# Reading a minibinder interface, edit by edit

The target is an archaeal DUF7768 domain-containing protein, possibly just one domain of it.

Target sequence: MTKLVFIAHPISGNIKDNVKNILEICKKVHTKDIIPIAPYLTAFQYLDNEIKDDKERGVQANEEFFKRKIIDELWLCGDKISKGMREEIKLSKENNIPIKFYNKELEKEL

Starting minibinder, 78 residues: SRKARLEARLARLKVQKAPLMAQVNPLEDQLEALGEDEANAEERARVRAQIAALDDQGRPVYTAMRHTFNMLYFNIPQ

Computed backbone of the complex, before any changes:
Amino acid sequence: MTKLVFIAHPISGNIKDNVKNILEICKKVHTKDIIPIAPYLTAFQYLDNEIKDDKERGVQANEEFFKRKIIDELWLCGDKISKGMREEIKLSKENNIPIKFYNKELEKEL
Amino acid sequence: SRKARLEARLARLKVQKAPLMAQVNPLEDQLEALGEDEANAEERARVRAQIAALDDQGRPVYTAMRHTFNMLYFNIPQ
Repeated sequence: MTKLVFIAHPISGNIKDNVKNILEICKKVHTKDIIPIAPYLTAFQYLDNEIKDDKERGVQANEEFFKRKIIDELWLCGDKISKGMREEIKLSKENNIPIKFYNKELEKEL
Repeated sequence: SRKARLEARLARLKVQKAPLMAQVNPLEDQLEALGEDEANAEERARVRAQIAALDDQGRPVYTAMRHTFNMLYFNIPQ
């Protein structure tokens, strides 16, 4: 059965490197059995996260993916657990979505 | 090169962004501390209005940064 997997990864800070790494992860894990998604990458291109209304719209859009239960797993990626990732962890727990550590080192931060 | 010009533009925009965020960040912290309690609704609205004014002031900088980043890393034309 094909899984829809939300790729949770830091964005802010080194945005260039973070975007590159997210896309490399997505390309690596995208198979017949796994469909990776990172909807915040699309929103990042047209919302100005510095503007509160845009940030709130981005948060709301992200929440809908979890609330509608279309995500089979949350995968924690990157080199740290960012504030945004902590919100996605909370949403996953609230919606009974399994959490996986793509980077096993991140388990220490929880 | 085009990449170098865009990177220099982004660096200049980050310098412009810094003083705006120095004003916004404490207001965001204050808003978070107020939470959603109805007793704090008027103060919440006042702080949100202050943030909105700073967002309006910063909008040209933030929009330019987003466009510059999109050209650099998503190959999106101007």

The site on the target has two neighbouring parts. One combines hydrophobic side chains, including Ile15, Val19 and Phe44, with Lys16 and Gln45. The other is a largely acidic loop carrying Asp48, Glu50 and Ile51, which leads into a helix bearing Lys52, Asp53 and Glu56. The binder meets them with two helices and a short tail.

Every complex here is a computed model, and every binding outcome is a prediction rather than a measurement. Each variant edits the baseline, the best binder so far, and is compared with it.

## The charged contacts

Q: What does R48Q + D55E do to the binder's second helix?

A: Binder Arg48 forms salt bridges with target Asp53 and Glu56 and lies against Lys52. Binder Asp55 touches target Ile51 and hydrogen-bonds to the Lys52 backbone. The variant ranks far worse, with no reliable binding mode. Glutamine gives up the charge and glutamate lengthens a hydrogen-bonding side chain, so either could be responsible.

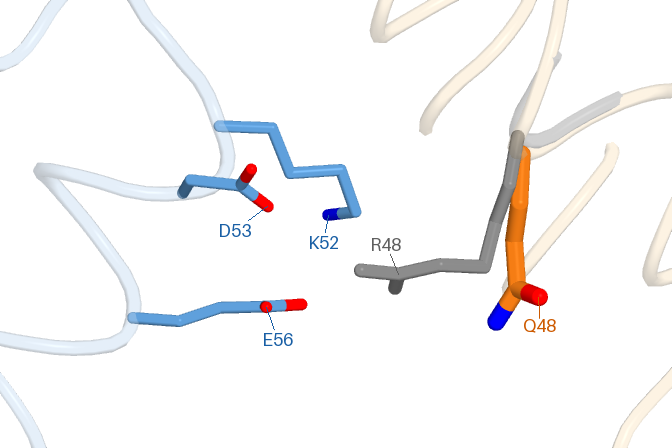
R48Q overlaid on the baseline pose near target Lys52, Asp53 and Glu56, with the old side chain gray, the new one orange and target residues blue. Here and below, any dashes link polar atoms that lie close in one sampled model; only those that persist from model to model count as bonds in the text.

Q: How about reversing charges on the first helix with E7R + E28R?

A: Binder Glu7 pairs with target Lys16, and binder Glu28 with target Lys52. The modelled interaction gets weaker. No convincing pose emerges, plausibly because attraction to those lysines turns into repulsion.

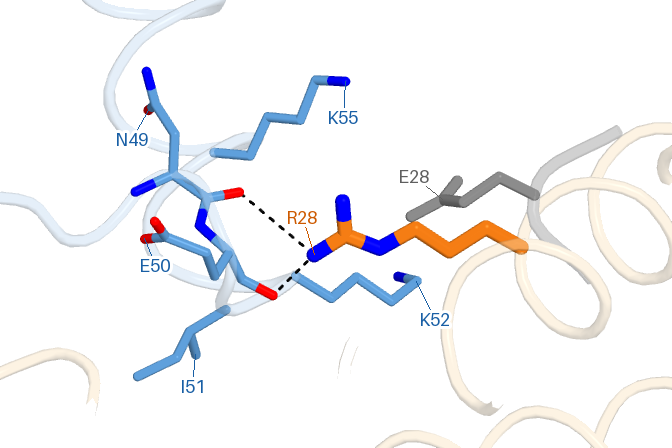
E28R with target Glu50, Ile51 and Lys52.

Q: What follows from K3F + D55G?

A: Binder Lys3 sits near the like charge of target Lys16, while binder Asp55 holds the target's Lys52 backbone. This variant ranks worse. The new Phe3 rests on target Lys16, but Gly55 makes no lasting contact. The first helix also changes partners: Lys17 and Met21 stop packing against target Glu50 and reach Asp48 and Ile51 respectively, and Glu32 replaces Glu28 opposite target Lys52. Losing the backbone hydrogen bond may outweigh any relief of repulsion.

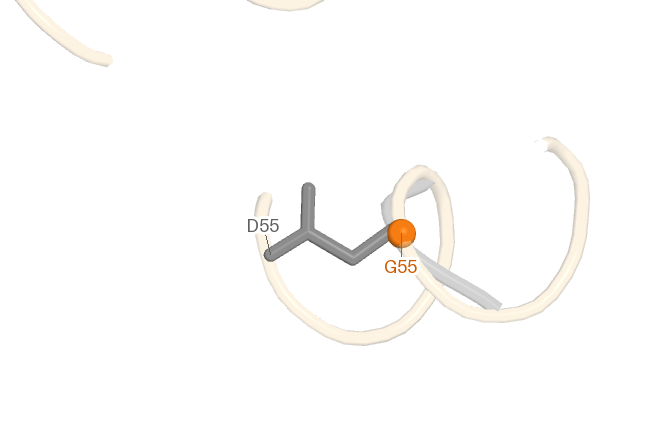
D55G, with the old binder overlaid on the new pose and no target residue near enough to draw.

## The middle of the interface

Q: What happens with R66Y?

A: Binder Arg66 lies across target Gln45, Tyr46 and Asp48, forming a salt bridge with the last. The modelled interaction gets much weaker, and the binder finds no dependable placement. Tyrosine offers surface for packing, but this spot probably needs a flexible, positive partner for the aspartate.

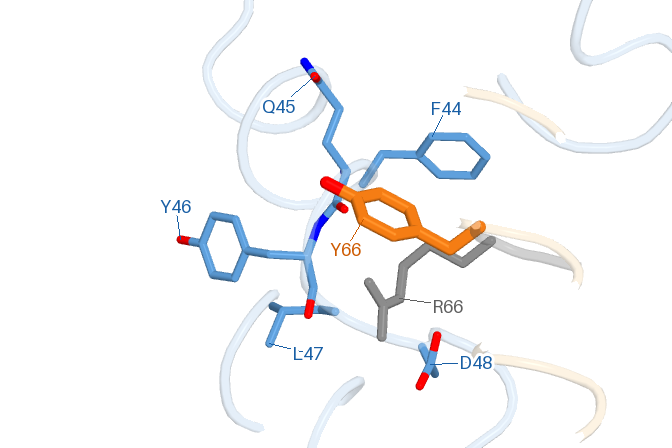
R66Y overlaid on the baseline pose beside target Gln45, Tyr46 and Asp48.

Q: How does Y62W + N70E fare?

A: Binder Tyr62 covers target Asp48, Glu50 and Ile51, and binder Asn70 sits against target Gln45, hydrogen-bonding to its backbone. The pair ranks far worse and leaves the pose uncertain. Tryptophan may be too bulky, and glutamate lacks asparagine's hydrogen-bond donor, but the effects cannot be separated.

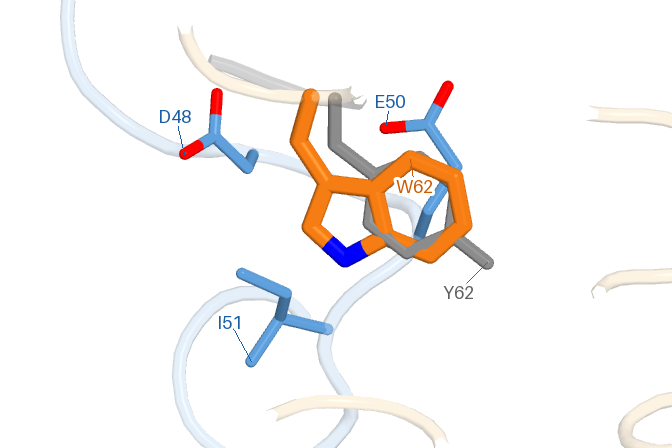
Y62W overlaid on the baseline pose beside target Asp48, Glu50 and Ile51.

Q: And M21R, on the first helix?

A: Binder Met21 leans on target Glu50. With the edit, the modelled interaction gets stronger, and M21R joins the baseline. Arg21 hydrogen-bonds to the target's Glu50 backbone, although binder Glu28 loses its salt bridge to target Lys52. A long, positive hydrogen-bond donor likely suits this acidic loop better than methionine.

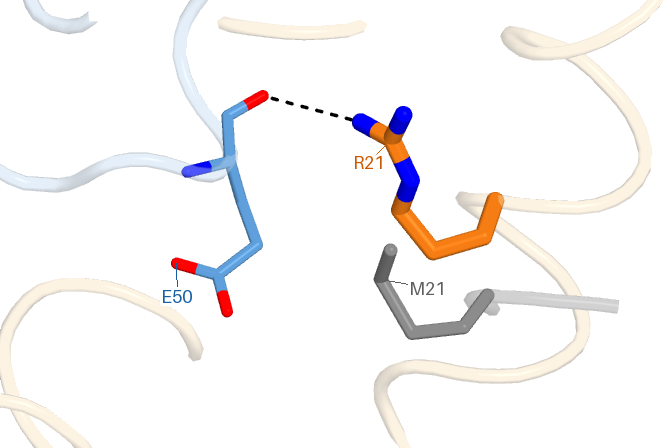
M21R beside target Glu50.

## The second helix and the tail

Q: What comes of R66L + F74T?

A: Binder Arg66 pairs with target Asp48, while Phe74, in the binder's tail, nestles against target Val19, Phe44 and Gln45. The result ranks far worse, with no credible docked arrangement. Removing a salt bridge and shrinking a hydrophobic contact could both contribute.

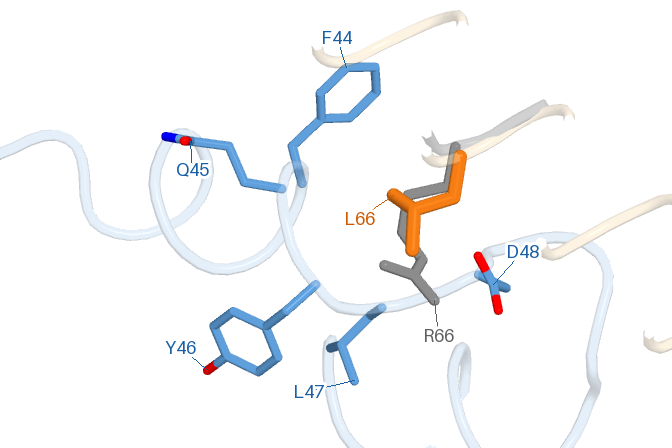
R66L overlaid on the baseline pose near target Gln45, Tyr46 and Asp48.

Q: What is the effect of Y62Q + Y73P?

A: Binder Tyr62 rests on the target's acidic loop, and binder Tyr73 on target Ile15 and Lys16. The modelled interaction weakens sharply. The pose is unresolved, perhaps because both aromatic surfaces disappear and proline can distort the end of the helix.

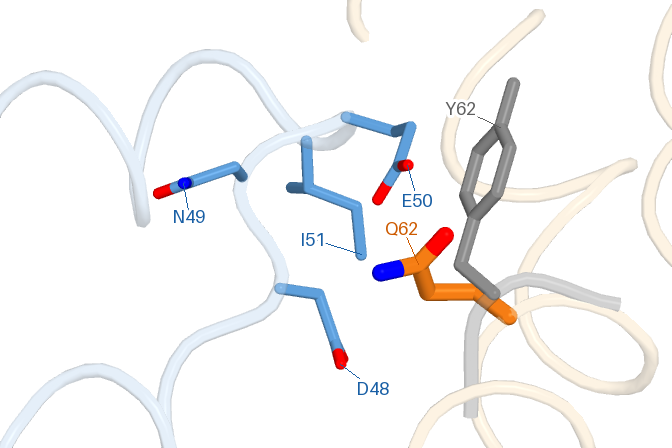
Y62Q overlaid on the baseline pose near target Asp48, Glu50 and Ile51.

Q: Where does D55Y + M65L land?

A: Binder Asp55 contacts target Ile51 and the Lys52 backbone, whereas binder Met65 only grazes target Glu50. The variant ranks far worse. Tyr55 still touches target Ile51 but lacks the hydrogen bond, and Leu65 just brushes target Asp48. Among other shifts, binder Arg66 gains a hydrogen bond to the target's Phe44 backbone, while binder Arg48 loses its bridge to target Glu56. The lost bond at position 55 is a plausible cause, though not an isolated one.

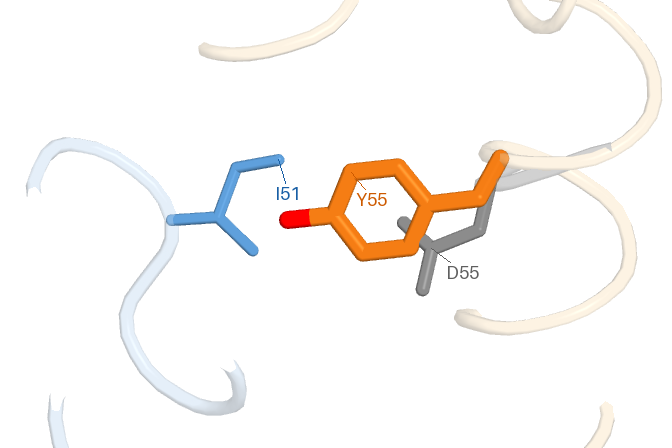
D55Y beside target Ile51, with the old binder overlaid on the new pose.

## Around the target's loop

Q: What does N25A change?

A: Binder Asn25, on the first helix, has no persistent contact with the target. The ranking is essentially unchanged, so the baseline keeps asparagine. Ala25 makes no steady contact either, which probably explains the indifference.

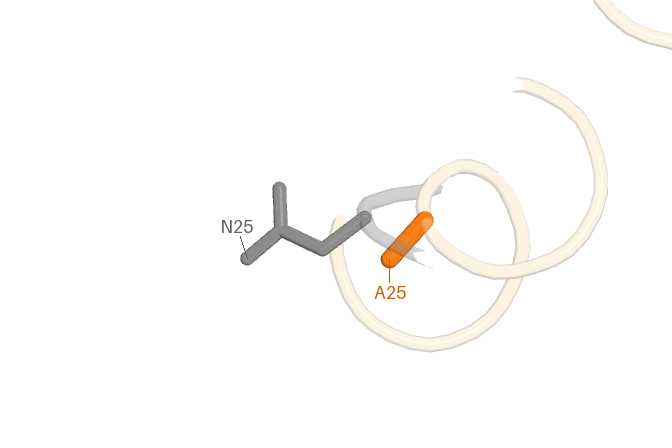
N25A, with no target residue near enough to draw.

Q: How does the binder respond to R59P + F69L?

A: Binder Arg59 lies against target Ile51, and binder Phe69 now makes only a glancing contact with target Ile15. The modelled interaction gets far weaker, and no trustworthy pose remains. Proline in the middle of the second helix is a likely culprit, though leucine's share is unknown.

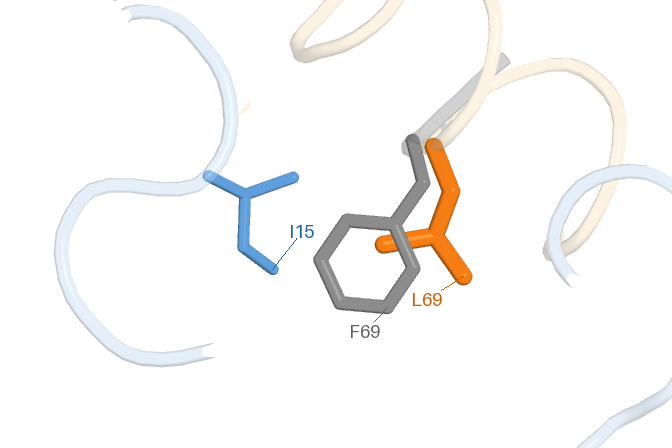
F69L near target Ile15.

Q: What does D55E do by itself?

A: Binder Asp55 still touches target Ile51 and bonds to the Lys52 backbone. Glutamate ranks far worse, giving no settled binding mode. The charge is the same, so geometry is the likely issue: an extra methylene may misplace the carboxylate. This edit could also account for the R48Q + D55E result, leaving the cost of R48Q unknown.

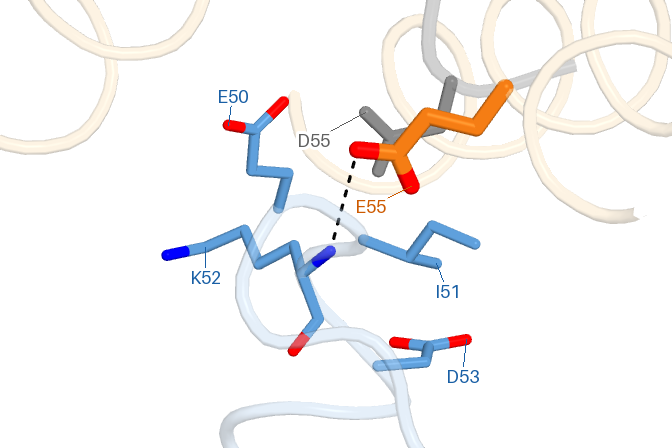
D55E beside target Glu50, Ile51, Lys52 and Asp53.

## The face around target Phe44 and Gln45

Q: What about A18Q + F69R?

A: Binder Ala18 makes no steady target contact, and binder Phe69 only skims target Ile15. The modelled interaction gets much stronger, and both edits enter the baseline. Gln18 has no regular partner, but Arg69 lies against target Phe44. Binder Glu28 regains its salt bridge with target Lys52, while binder Lys17 stops packing against target Glu50. Arginine can sit favorably against an aromatic ring, which may help, but neither edit is tested alone.

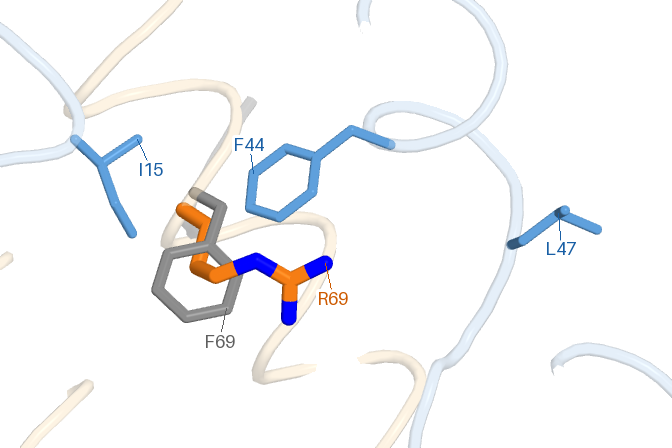
F69R with target Ile15, Phe44 and Leu47.

Q: How does N70F compare?

A: Binder Asn70 touches target Gln45 and hydrogen-bonds to its backbone. The variant ranks far worse. Phe70 keeps the contact but not the bond; binder Arg21 also loses its packing against target Glu50, and binder Glu28 its bridge to target Lys52. Together with N70E, this suggests the position needs a compact hydrogen-bond donor.

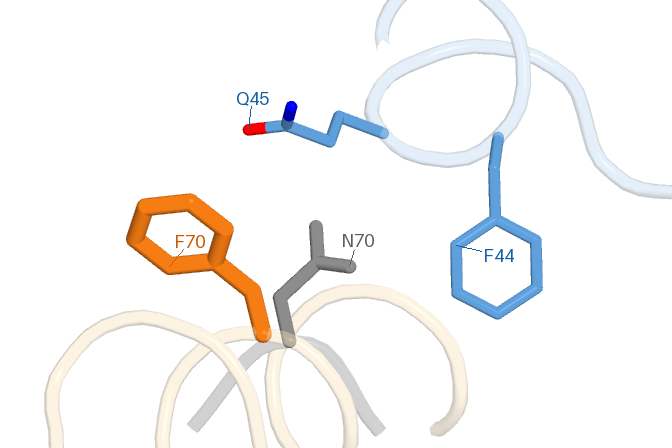
N70F beside target Phe44 and Gln45.

Q: What happens under K17H + F74T?

A: Binder Lys17 forms a salt bridge with target Glu50, and binder Phe74 fits against target Val19, Leu41, Phe44 and Gln45. The modelled interaction becomes much weaker, with no well-defined pose. Histidine is shorter than lysine and mostly neutral, and threonine covers little hydrophobic surface. Both variants containing F74T fare badly, but each carries another edit.

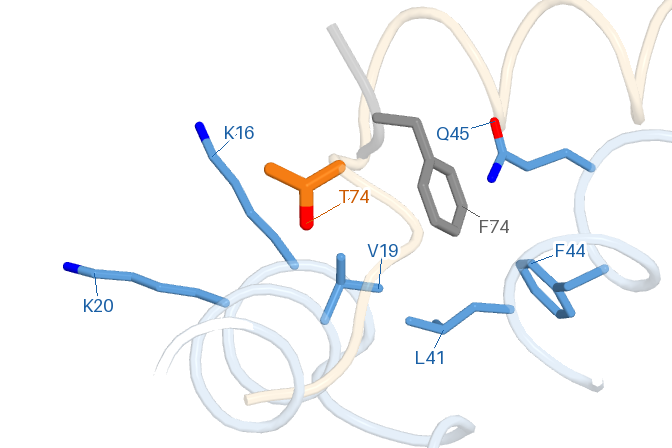
F74T overlaid on the baseline pose near target Val19, Leu41, Phe44 and Gln45.

Q: What does R66H bring?

A: Binder Arg66 spans target Gln45, Tyr46 and Asp48, with its salt bridge to Asp48. Histidine ranks far worse. His66 touches target Tyr46, Leu47 and Asp48 without that bridge. Binder Arg21 gains a bridge to target Glu50, but those from binder Glu28 to target Lys52 and binder Arg48 to target Asp53 vanish. Like tyrosine and leucine, histidine probably lacks the charge and reach needed here.

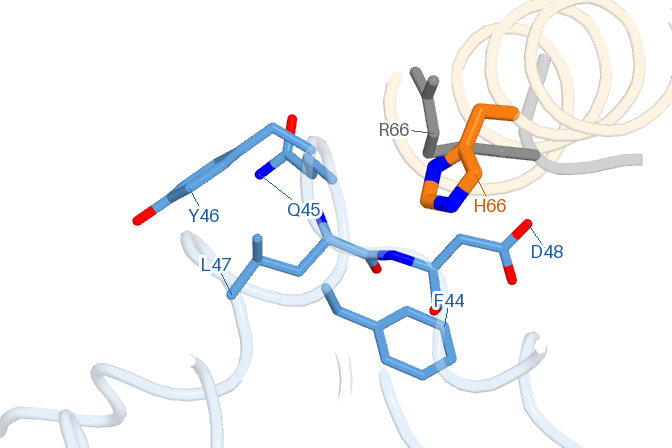
R66H beside target Tyr46, Leu47 and Asp48.

## What the target asks of a binder

The best design carries A18Q + M21R + F69R. It ranks far better than the start, and its interface is predicted with confidence.

Final sequence: SRKARLEARLARLKVQKQPLRAQVNPLEDQLEALGEDEANAEERARVRAQIAALDDQGRPVYTAMRHTRNMLYFNIPQ

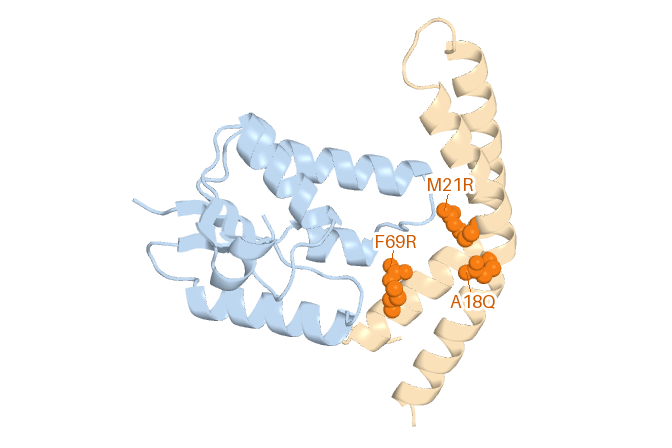
The whole final complex, with the target pale blue, the binder pale orange and side chains that differ from the start as orange spheres.

The predictions most clearly favor arginine at binder position 66 for target Asp48, aspartate at 55 for the target's Lys52 backbone, and asparagine at 70 for its Gln45 backbone. They also favor arginine at 21, opposite target Glu50, and arginine at 69, against target Phe44, though the latter is tested only alongside Gln18.

Paired edits give softer support for keeping the binder's aromatic Tyr62 on the target's loop, and its Tyr73 and Phe74 on the hydrophobic patch. The same goes for the charges of binder Glu7, Lys17 and Glu28, while binder Arg48 is supported mainly by its salt bridges. Position 25 tolerates alanine.

The models argue against reversing charges opposite the target's lysines, putting proline in the second helix, and trading a well-placed polar contact for bulk. At binder position 55, even a slightly longer side chain of the same charge is predicted to be costly.